What a nanobody needs to hold a colicin D immunity protein domain

The target is a colicin D immunity protein domain-containing protein from Actinomycetes.

Target sequence: MSVLERYRSLLCEEYGEELTTRIFDDPAFLNFVAEMHELEGGELDGVACEVAFHLVEHLDDNPGDSANDAYAELRRRLHPRGSA

Starting nanobody, numbered sequentially from its first residue: QVQLAETGGGLVQPGGARTLSCAASESVSSFRLMGWYRQAPGKPRELVAEIFRRGSTFYGDSLKGRFTISRDNAANTVNLQMNNLAPEDTALYYCNAYLKTSSGLTRYWGQGTQVTVSS

This is the structural model for those sequences.
């Protein structure tokens, strides 16, 4: 079982299957992980787990949001607008 | 301002054991996720262990079941028990934690504590 598959199981345990599945089964998820990995560097499986945690946490705190809303929020936090 | 402070590093013989502790300036029960990473010279930083707010734990693949993460609410620490240490466990060990703030989920890092396993 891959690291990310084991992490998915843990997130199901911690946050429930519905929220976790909404992220992991979204077709854009792996592309988003690749985007974040390009920005952060480091080991790919570690970035994937970290990104998955952020996205599932977002849905837990914002029950009406979609996976796309979670992606947008994480992008915003990594690329904050400049301050005047 | 959240502060994390690691203790428990040092020199250890192969096969030995050591417990790392991460003290936090906020209650350890209020963090969404706390954990340990390590970095050996010339290698990328790797995940060692994490403990979620509700108590679920995750371990990196390289540990082979030798490490245990736990949260001690009374001492206000997150601890990493390391057993059967080997030279490949030599690294700088970092505590990290995620707290939900008004600006969202914010990540904090400790300064790190060195563990050196001599052959």
């Amino acid at each position: 079982m891959s690291v990310l598959e084991r992490y998915r199981s843990l997130l199901c345990e911690e946050y429930g299957e519905e929220l976790t599945t909404r992220i992991f089964d979204d077709p854009a998820f792996l592309n988003f992980v690749a985007e974040m990995h390009e920005l952060e560097g480091g080991e790919l499986d570690g970035v994937a787990c970290e990104v998955a945690f952020h996205l599932v946490e977002h849905l837990d705190d914002n029950p009406g949001d979609s996976a796309n809303d979670a992606y947008a929020e994480l992008r915003r936090r990594l690329h904050p607008r400049g301050s005047a | 301002q959240v502060q994390l402070a690691e203790t428990g590093g040092g020199l250890v013989q192969p096969g030995g054991a050591r417990t790392l502790s991460c003290a936090a300036s906020e209650s350890v029960s209020s963090f969404r996720l706390m954990g340990w990473y390590r970095q050996a010279p010339g290698k990328p930083r790797e995940l060692v262990a994490e403990i979620f707010r509700r108590g679920s734990t995750f371990y990196g693949d390289s540990l082979k079941g030798r490490f245990t993460i736990s949260r001690d609410n009374a001492a206000n620490t997150v601890n990493l028990q390391m057993n059967n240490l080997a030279p490949e466990d030599t690294a700088l060990y970092y505590c990290n934690a995620y707290l939900k703030t008004s600006s969202g989920l914010t990540r904090y890092w400790g300064q790190g504590t060195q563990v050196t396993v001599s052959s």

Everything said here about structure, binding or better and worse designs comes from computer modelling, not from laboratory measurement.

What happens when four contact residues change at once? The variant carries R32Y in the first binding loop (CDR1), F52S in the second (CDR2), and Y98I and R107T in the third (CDR3). In the starting nanobody, Arg32 forms salt bridges with target Glu57 and Asp61, and Phe52 packs against a broad group that includes target Tyr7, Leu10 and Phe53. Tyr98 hydrogen-bonds to target Glu50 and His54 and packs on Phe53 and His54, while Arg107 pairs with target Glu50. The variant scores far below the start, which remains the current lead. The model finds no dependable placement for it, so there are no new contacts to read. Two positive charges and two aromatic rings disappear together, a likely cause, but the blame cannot be divided among them.

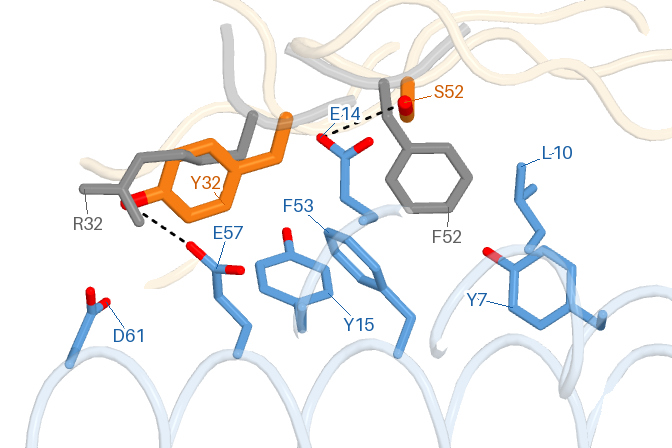
Close-up of R32Y and F52S, with the old side chains in gray, the new ones in orange and target residues including Tyr7, Phe53, Glu57 and Asp61 in blue. Throughout, dashed lines are the polar contacts of just the one model drawn; some don't hold up in repeat predictions, and the text doesn't count them.

Does it matter which positive residue sits at position 100? Lys100, in CDR3, forms a salt bridge with target Asp61, and the mutation is K100R. Predicted binding is about level with the lead, so the start stays in place. Arg100 keeps the bridge to Asp61, packs on that residue and adds a bridge to target Glu57. Both side chains carry the same positive charge, which probably explains why so little changes.

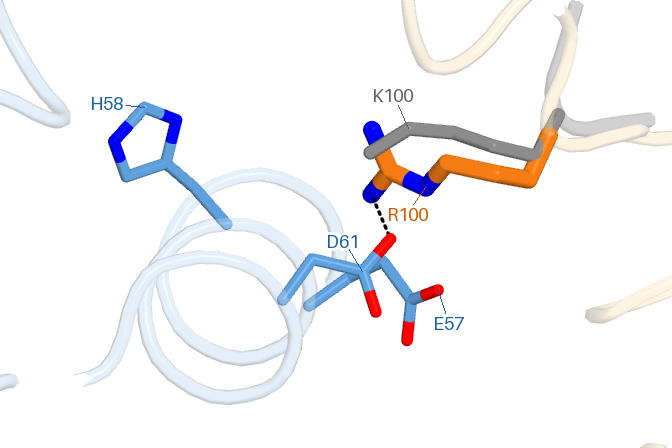
Close-up of K100R beside target Glu57, His58 and Asp61.

Can several contact residues be exchanged for others of fair size? This variant combines R32N and L33Y in CDR1 with F58Y in CDR2 and Y98M in CDR3. In the lead, Arg32 pairs with target Glu57 and Asp61, and Leu33 packs on target Phe53. Phe58 lies against target Val3, Arg6, Tyr7 and Leu10, and Tyr98 has the polar and packing contacts already described. The modelled interface deteriorates severely, and the lead does not change. Again the prediction offers no trustworthy arrangement. Losing the charge at 32 and the aromatic ring at 98 may both contribute, but nothing here separates the four mutations.

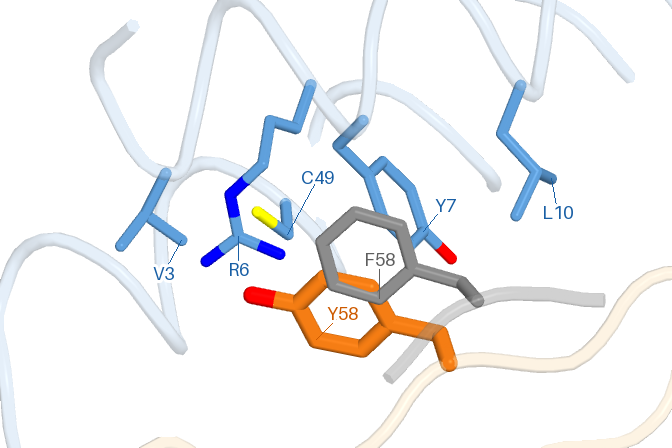
Close-up of F58Y near target Val3, Arg6, Tyr7, Leu10 and Cys49.

Does position 54 need its arginine? Arg54, in CDR2, meets target Glu14 in three ways: its backbone hydrogen-bonds to that residue, its side chain hydrogen-bonds to Glu14's backbone, and it packs there too. The mutation is R54Y. It comes out roughly even with the lead in the prediction and is not carried forward. Tyr54 keeps the backbone hydrogen bond and the packing on Glu14, and it also reaches target Tyr15. Elsewhere, binder Arg53 gains a salt bridge with target Asp60. The contacts kept and gained plausibly offset the lost side-chain hydrogen bond.

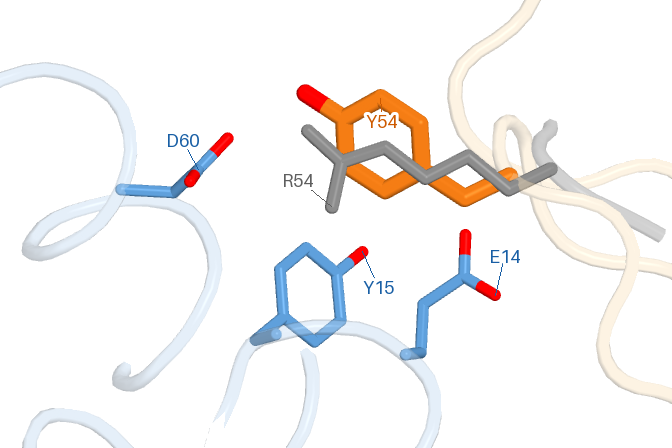
Close-up of R54Y with target Glu14, Tyr15 and Asp60.

What if a flexible chain replaces the ring at position 58? Phe58 packs on target Val3, Arg6, Tyr7 and Leu10 from CDR2, and the mutation is F58M. The predicted effect is close to neutral, so the start remains the lead. Met58 still covers Tyr7 and Leu10 but gives up Val3 and Arg6. Binder Tyr59 loses its backbone hydrogen bond to target Arg6, while binder Ser103 gains one to target Arg77. Methionine is also large and nonpolar, which may be enough for the central part of this patch.

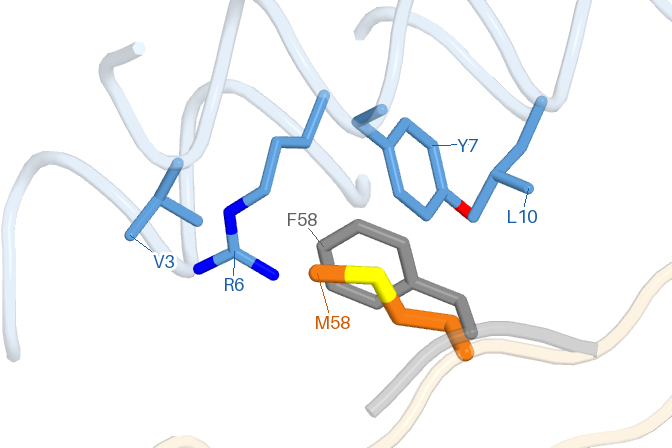
Close-up of F58M over target Val3, Arg6, Tyr7 and Leu10.

Could a larger ring at 58 do more, alongside other changes in CDR2? The variant joins F58W to E50M, R54N and G55N. Before the change, binder Glu50 hydrogen-bonds to target Tyr7, Arg54 holds target Glu14, and Gly55 only comes near Glu14. The variant scores below the lead and is set aside. Trp58 packs on target Val3, Tyr7, Leu10 and Cys49, Met50 packs on Tyr7, and Asn54 keeps a hydrogen bond to Glu14, while Asn55 makes no lasting contact. However, binder Arg32 loses its bridge to target Asp61, and Phe52 loses its packing on target Tyr15 and Phe53. Those losses may outweigh the gains, though no single mutation can be held responsible.

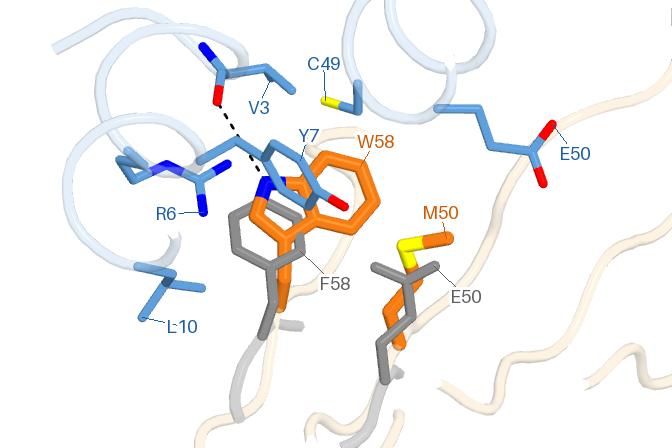
Close-up of E50M and F58W near target residues including Val3, Tyr7, Leu10, Cys49 and Glu50.

What if two familiar mutations meet two new ones? F58M and K100R return, joined by R32K in CDR1 and S103D in CDR3. Arg32 bridges target Glu57 and Asp61, Phe58 and Lys100 make the contacts already seen, and Ser103 merely sits near target Arg77. This time predicted binding is stronger, and all four mutations are carried forward in a new current lead. Lys32 keeps its bridge to Glu57 but not the one to Asp61, while Arg100 pairs with both acids. Met58 covers Tyr7 and Leu10, and Asp103 makes a backbone hydrogen bond to Arg77. F58M and K100R were each about neutral alone, so the gain may come from R32K, from S103D or from the combination. A negative charge near target Arg77 is one plausible help.

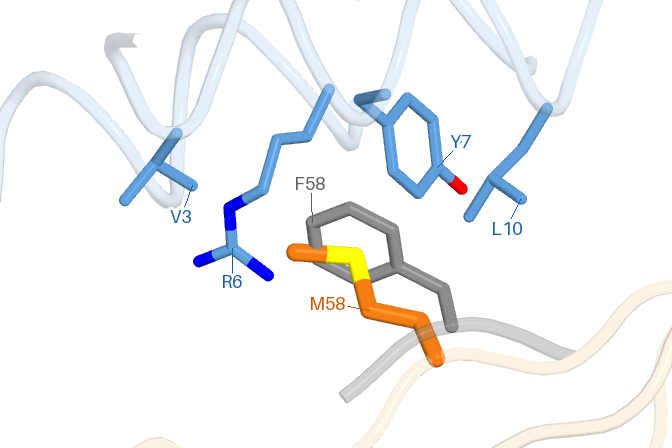
Close-up of F58M with target Val3, Arg6, Tyr7 and Leu10.

Would it pay to restore two of the original residues while changing the end of CDR3? The variant has K32R and M58F together with T106V and R107E. In the lead, Lys32 bridges target Glu57, Met58 packs on Tyr7 and Leu10, Thr106 lies close to Arg77, and Arg107 pairs with target Glu50. The variant falls behind in the prediction, and the lead stands. Arg32 now bridges target Glu57 and Asp60, and Phe58 recovers its wider packing, but Val106 has no steady partner. Glu107 places a negative charge close to target Glu50, where there had been an attraction. That repulsion is the likeliest fault, although the mutations were not tested apart.

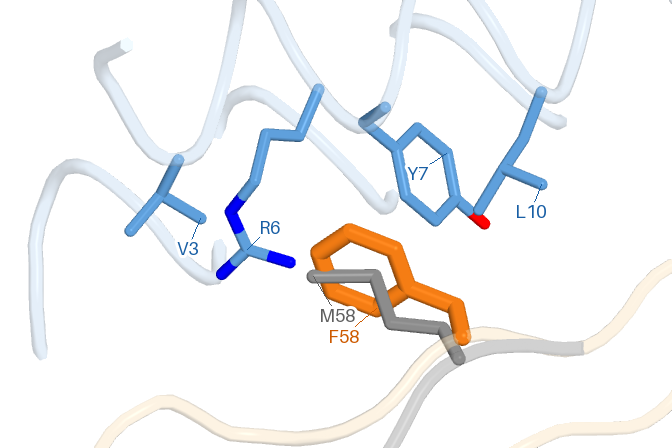
Close-up of M58F with target Val3, Arg6, Tyr7 and Leu10.

Can CDR3 take a bigger ring at 98 and a charge at 105? Y98W and L105K come with G104L and, in CDR2, S56G. Tyr98 hydrogen-bonds to target Glu50 and packs on Phe53 and His54. Leu105 packs on target Phe53, His54 and Glu57, and its backbone hydrogen-bonds to Arg77. Ser56 hydrogen-bonds to target Glu13, and Gly104 lies near Arg77. The variant ranks far below the lead, which is kept. No reliable pose emerges. Putting a charged side chain where leucine packs may be part of the trouble, but the set does not isolate it.

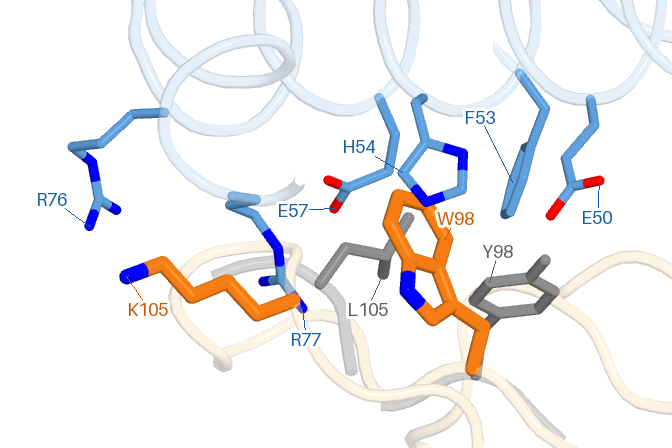
Close-up of Y98W and L105K, with the variant laid onto the earlier design's pose, near target residues including Glu50, Phe53, His54, Glu57 and Arg77.

Position 100 has accepted both lysine and arginine, so would a large aromatic residue serve there? Arg100 now bridges target Glu57 and Asp61 and packs on Asp61, and the mutation is R100W. Predicted binding is weaker, and the lead keeps its arginine. Trp100 packs on target Glu57, His58 and Asp61, and binder Lys32 picks up a bridge to Asp61. Even so, tryptophan has no charge to offer the two acids, which probably costs more than the added packing returns.

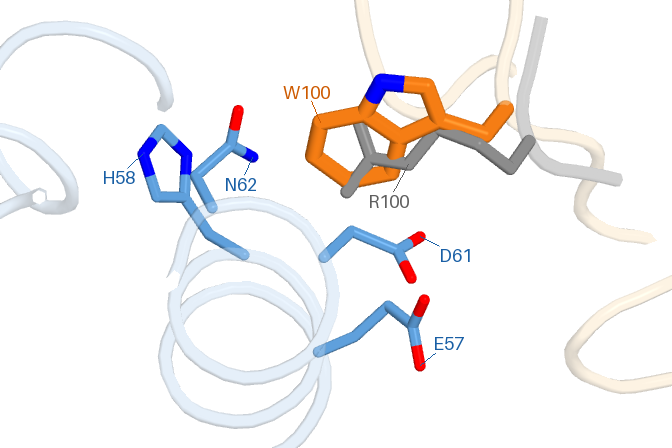
Close-up of R100W beside target Glu57, His58, Asp61 and Asn62.

What if the ring at 52 gives way to a positive charge? F52R is combined with R53K and G55S, also in CDR2, and D103E in CDR3. Phe52 packs on target Tyr7, Leu11, Glu14, Tyr15 and Phe53. Arg53 makes a backbone hydrogen bond to Glu14, Gly55 lies near that same residue, and Asp103 makes a backbone hydrogen bond to Arg77. The modelled interface is far worse, and nothing is carried forward. Arg52 does form a salt bridge with target Glu14 and a hydrogen bond to Tyr7, but it no longer packs on Phe53 or Leu11. Lys53 and Ser55 make no steady contact, while Glu103 keeps its backbone bond. Trading nonpolar packing for charge is a plausible cause, with the other mutations still under suspicion.

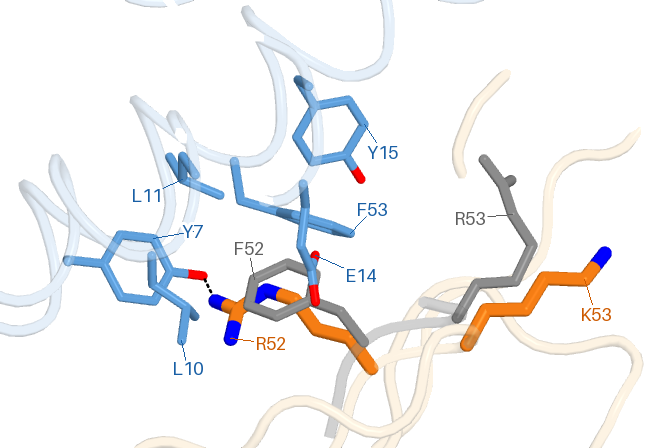
Close-up of F52R and R53K with target residues including Tyr7, Leu11, Glu14 and Phe53.

How much can CDR3 be trimmed? Y98A and R107G shorten two contact residues, joined by G104S and T106D. In the lead, Tyr98 reaches target Glu50, Phe53 and His54, and Arg107 bridges Glu50. Gly104 and Thr106 both sit close to target Arg77. The variant comes out far behind, so the lead holds. The whole binder shifts on the target. Ala98 scarcely reaches Phe53, Gly107 reaches nothing steadily, Ser104 stays only near Arg77, and Asp106 brings a negative charge close to target Glu40 and Glu50. Lost contacts and added repulsion both fit the result, but their shares are unknown.

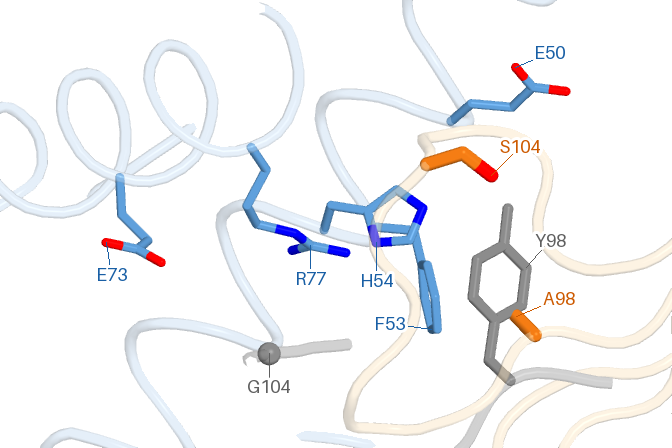
Close-up of Y98A and G104S with target Glu50, Phe53, His54, Glu73 and Arg77.

What do milder-looking changes do when they touch three areas? The variant takes K32L in CDR1, S56T in CDR2, and S102E and D103N in CDR3. Lys32 packs on target Glu57 and bridges it, Ser56 hydrogen-bonds to Glu13, Ser102 has no steady contact, and Asp103 makes its backbone hydrogen bond to Arg77. The predicted effect is strongly negative, and the lead stays. Leu32 still packs on Glu57 but loses the salt bridge. Thr56 packs on target Leu10, Glu13 and Glu14 and hydrogen-bonds to Glu14, Asn103 keeps the backbone bond, and Glu102 touches nothing steadily. The lost charge at 32 may hurt, yet the contacts do not account for so large a drop.

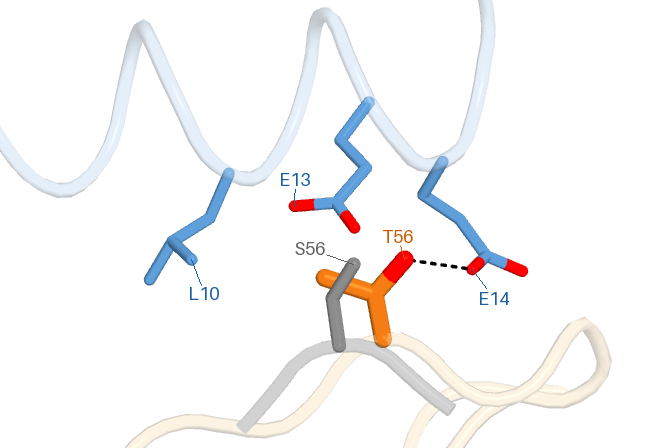
Close-up of S56T near target Leu10, Glu13 and Glu14.

What does proline do at position 56? Ser56, in CDR2, hydrogen-bonds to target Glu13, and S56P is the only mutation. The variant scores above the lead and replaces it. Pro56 gives up that hydrogen bond but packs on target Leu10, Glu13 and Glu14, and binder Lys32 also comes to pack on target Phe53. Proline's larger nonpolar surface is a possible reason, although Thr56 touched the same three residues in a variant that fared badly.

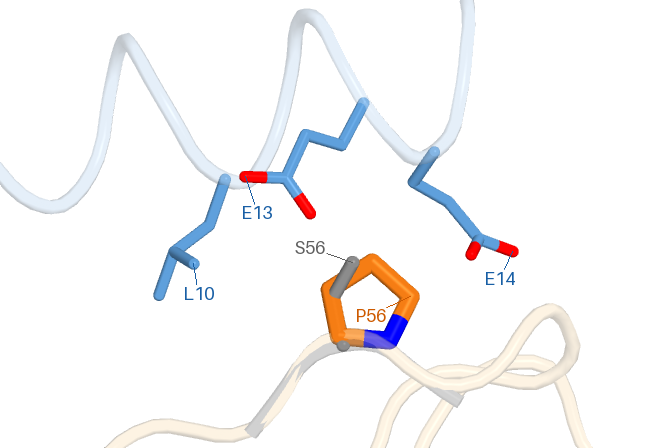
Close-up of S56P near target Leu10, Glu13 and Glu14.

Is there something to gain at the edge of CDR3? Thr106 lies near target Arg77 without a firm contact, and the mutation is T106I. The prediction places it practically level with the lead, which is left unchanged. Ile106 sits beside Arg77 in much the same loose way. With so little contact before or after, a small effect is unsurprising.

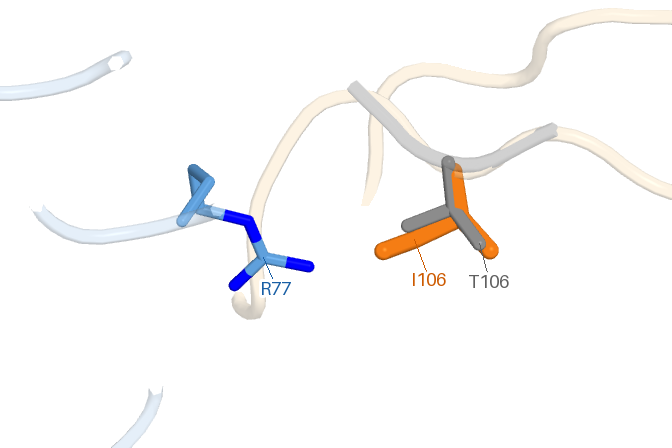
Close-up of T106I beside target Arg77.

If nonpolar surface is welcome at 56, does a longer side chain do as well as proline? Pro56 packs on target Leu10, Glu13 and Glu14, and the mutation is P56M. Predicted binding is weaker, so proline stays. Met56 packs on the same three residues, and binder Phe52 even gains packing on target Leu10 and Tyr15, while Lys32 loses its packing on Phe53. The list of contacts therefore does not clearly explain proline's advantage.

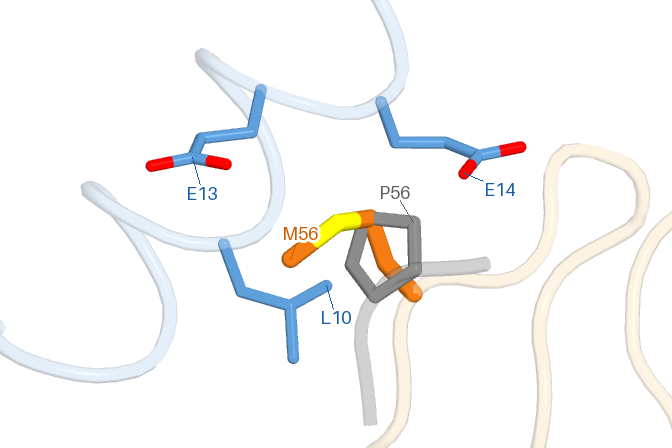
Close-up of P56M near target Leu10, Glu13 and Glu14.

Can the surroundings of target Phe53 be rebuilt? This variant has L33T in CDR1, G55A in CDR2, and Y98L and R107F in CDR3. Leu33 packs on target Phe53, Gly55 sits near Glu14, Tyr98 joins target Glu50, Phe53 and His54, and Arg107 bridges Glu50. The modelled interface collapses in the ranking, far below the lead, which remains. The model commits to no pose. Less nonpolar surface at 33 and no charge at 107 are both reasonable suspects, but they arrive together with the change at 98.

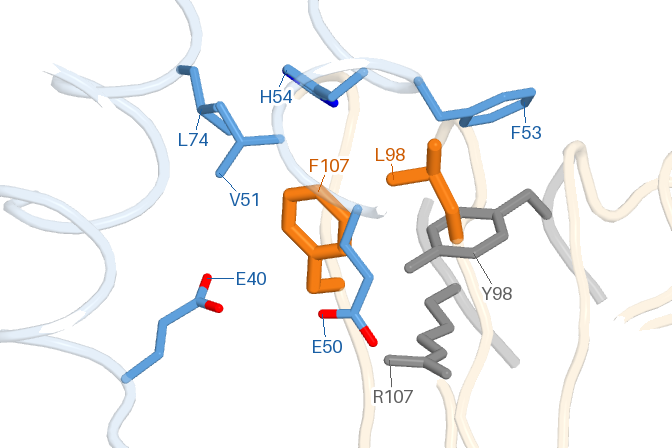
Close-up of Y98L and R107F with target residues including Glu40, Glu50, Phe53 and His54.

So what does Tyr98 contribute by itself? It hydrogen-bonds to target Glu50 and packs on Phe53 and His54, and Y98L now stands alone. The variant again ranks far below the lead, and tyrosine is retained. Leu98 still packs on Phe53, but the hydrogen bond to Glu50 and the packing on His54 are gone, as is binder Lys32's packing on Phe53. Leucine has neither an aromatic ring nor a polar group, which plausibly explains the large loss.

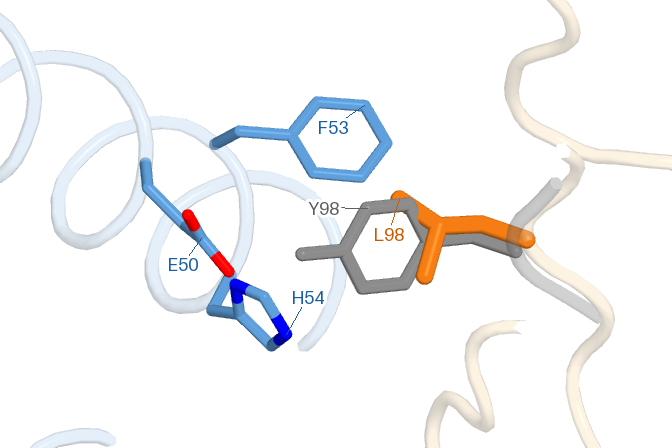
Close-up of Y98L with target Glu50, Phe53 and His54.

And does position 32 need its charge? Lys32 packs on target Phe53 and Glu57 and bridges Glu57, and the mutation is K32Q. The outcome is close to a tie, so the lead keeps lysine. Gln32 sits near target Glu14, Tyr15, Phe53 and Glu57 without a firm contact, and binder Arg53 loses its backbone hydrogen bond to Glu14. In return, Tyr98 hydrogen-bonds to target His54, and Arg100 adds a bridge to Asp60. These gains may make up for the missing charge.

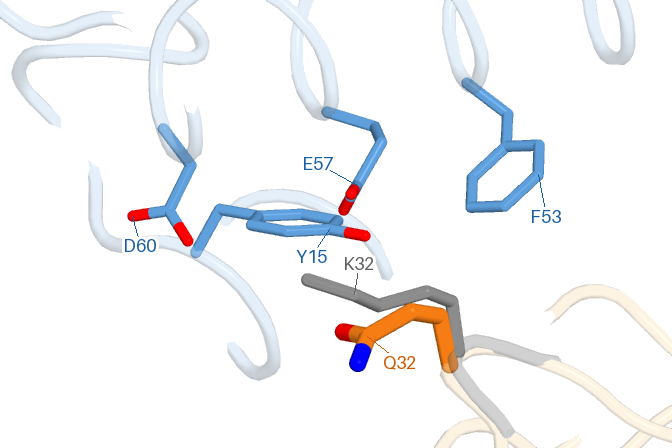
Close-up of K32Q with target Tyr15, Phe53, Glu57 and Asp60.

The best design overall is therefore the lead that took up S56P. It differs from the start by R32K, S56P, F58M, K100R and S103D, and it is predicted to be far better than the start.

Final sequence: QVQLAETGGGLVQPGGARTLSCAASESVSSFKLMGWYRQAPGKPRELVAEIFRRGPTMYGDSLKGRFTISRDNAANTVNLQMNNLAPEDTALYYCNAYLRTSDGLTRYWGQGTQVTVSS

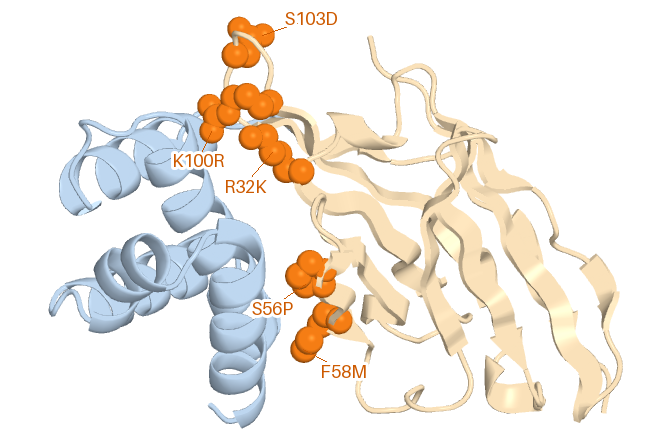
The whole final complex, with the target in pale blue, the binder in pale orange and the side chains that differ from the start as orange spheres.

What, then, does this target want from a binder? The predictions favor a nonpolar, partly aromatic center with charges placed around it. The clearest demand is at position 98, where tyrosine serves target Glu50, Phe53 and His54. Leucine alone costs a great deal there, and isoleucine, methionine, tryptophan and alanine appear only in variants that fail badly.

Around target Phe53, the predictions favor keeping Phe52, Leu33 and Leu105. Polar or charged replacements at these positions occur only in far weaker groups, so their separate costs remain unknown. Position 58 wants nonpolar bulk over target Tyr7 and Leu10, and phenylalanine and methionine are about equal there when swapped alone.

The target's acidic residues call for positive partners. At 100, lysine and arginine serve about equally well against target Asp61, while tryptophan is worse. Arg107 faces target Glu50, and every variant that replaces it loses, though always in company. Lysine at 32 suits target Glu57, but glutamine comes out nearly level, so that charge looks useful rather than essential. New acids near Glu40 and Glu50, as with R107E and T106D, are best avoided, although neither was tested alone.

At 56, proline is favored over serine and methionine for reasons the contacts leave open. Asp103 belongs to a successful group and lies by target Arg77, but its own share is unproven. Positions 54 and 106 look more forgiving, since R54Y and T106I each change little. The safest course the predictions suggest is to protect Tyr98 and the packing around it, keep positive charge facing the acids, and test further changes one at a time.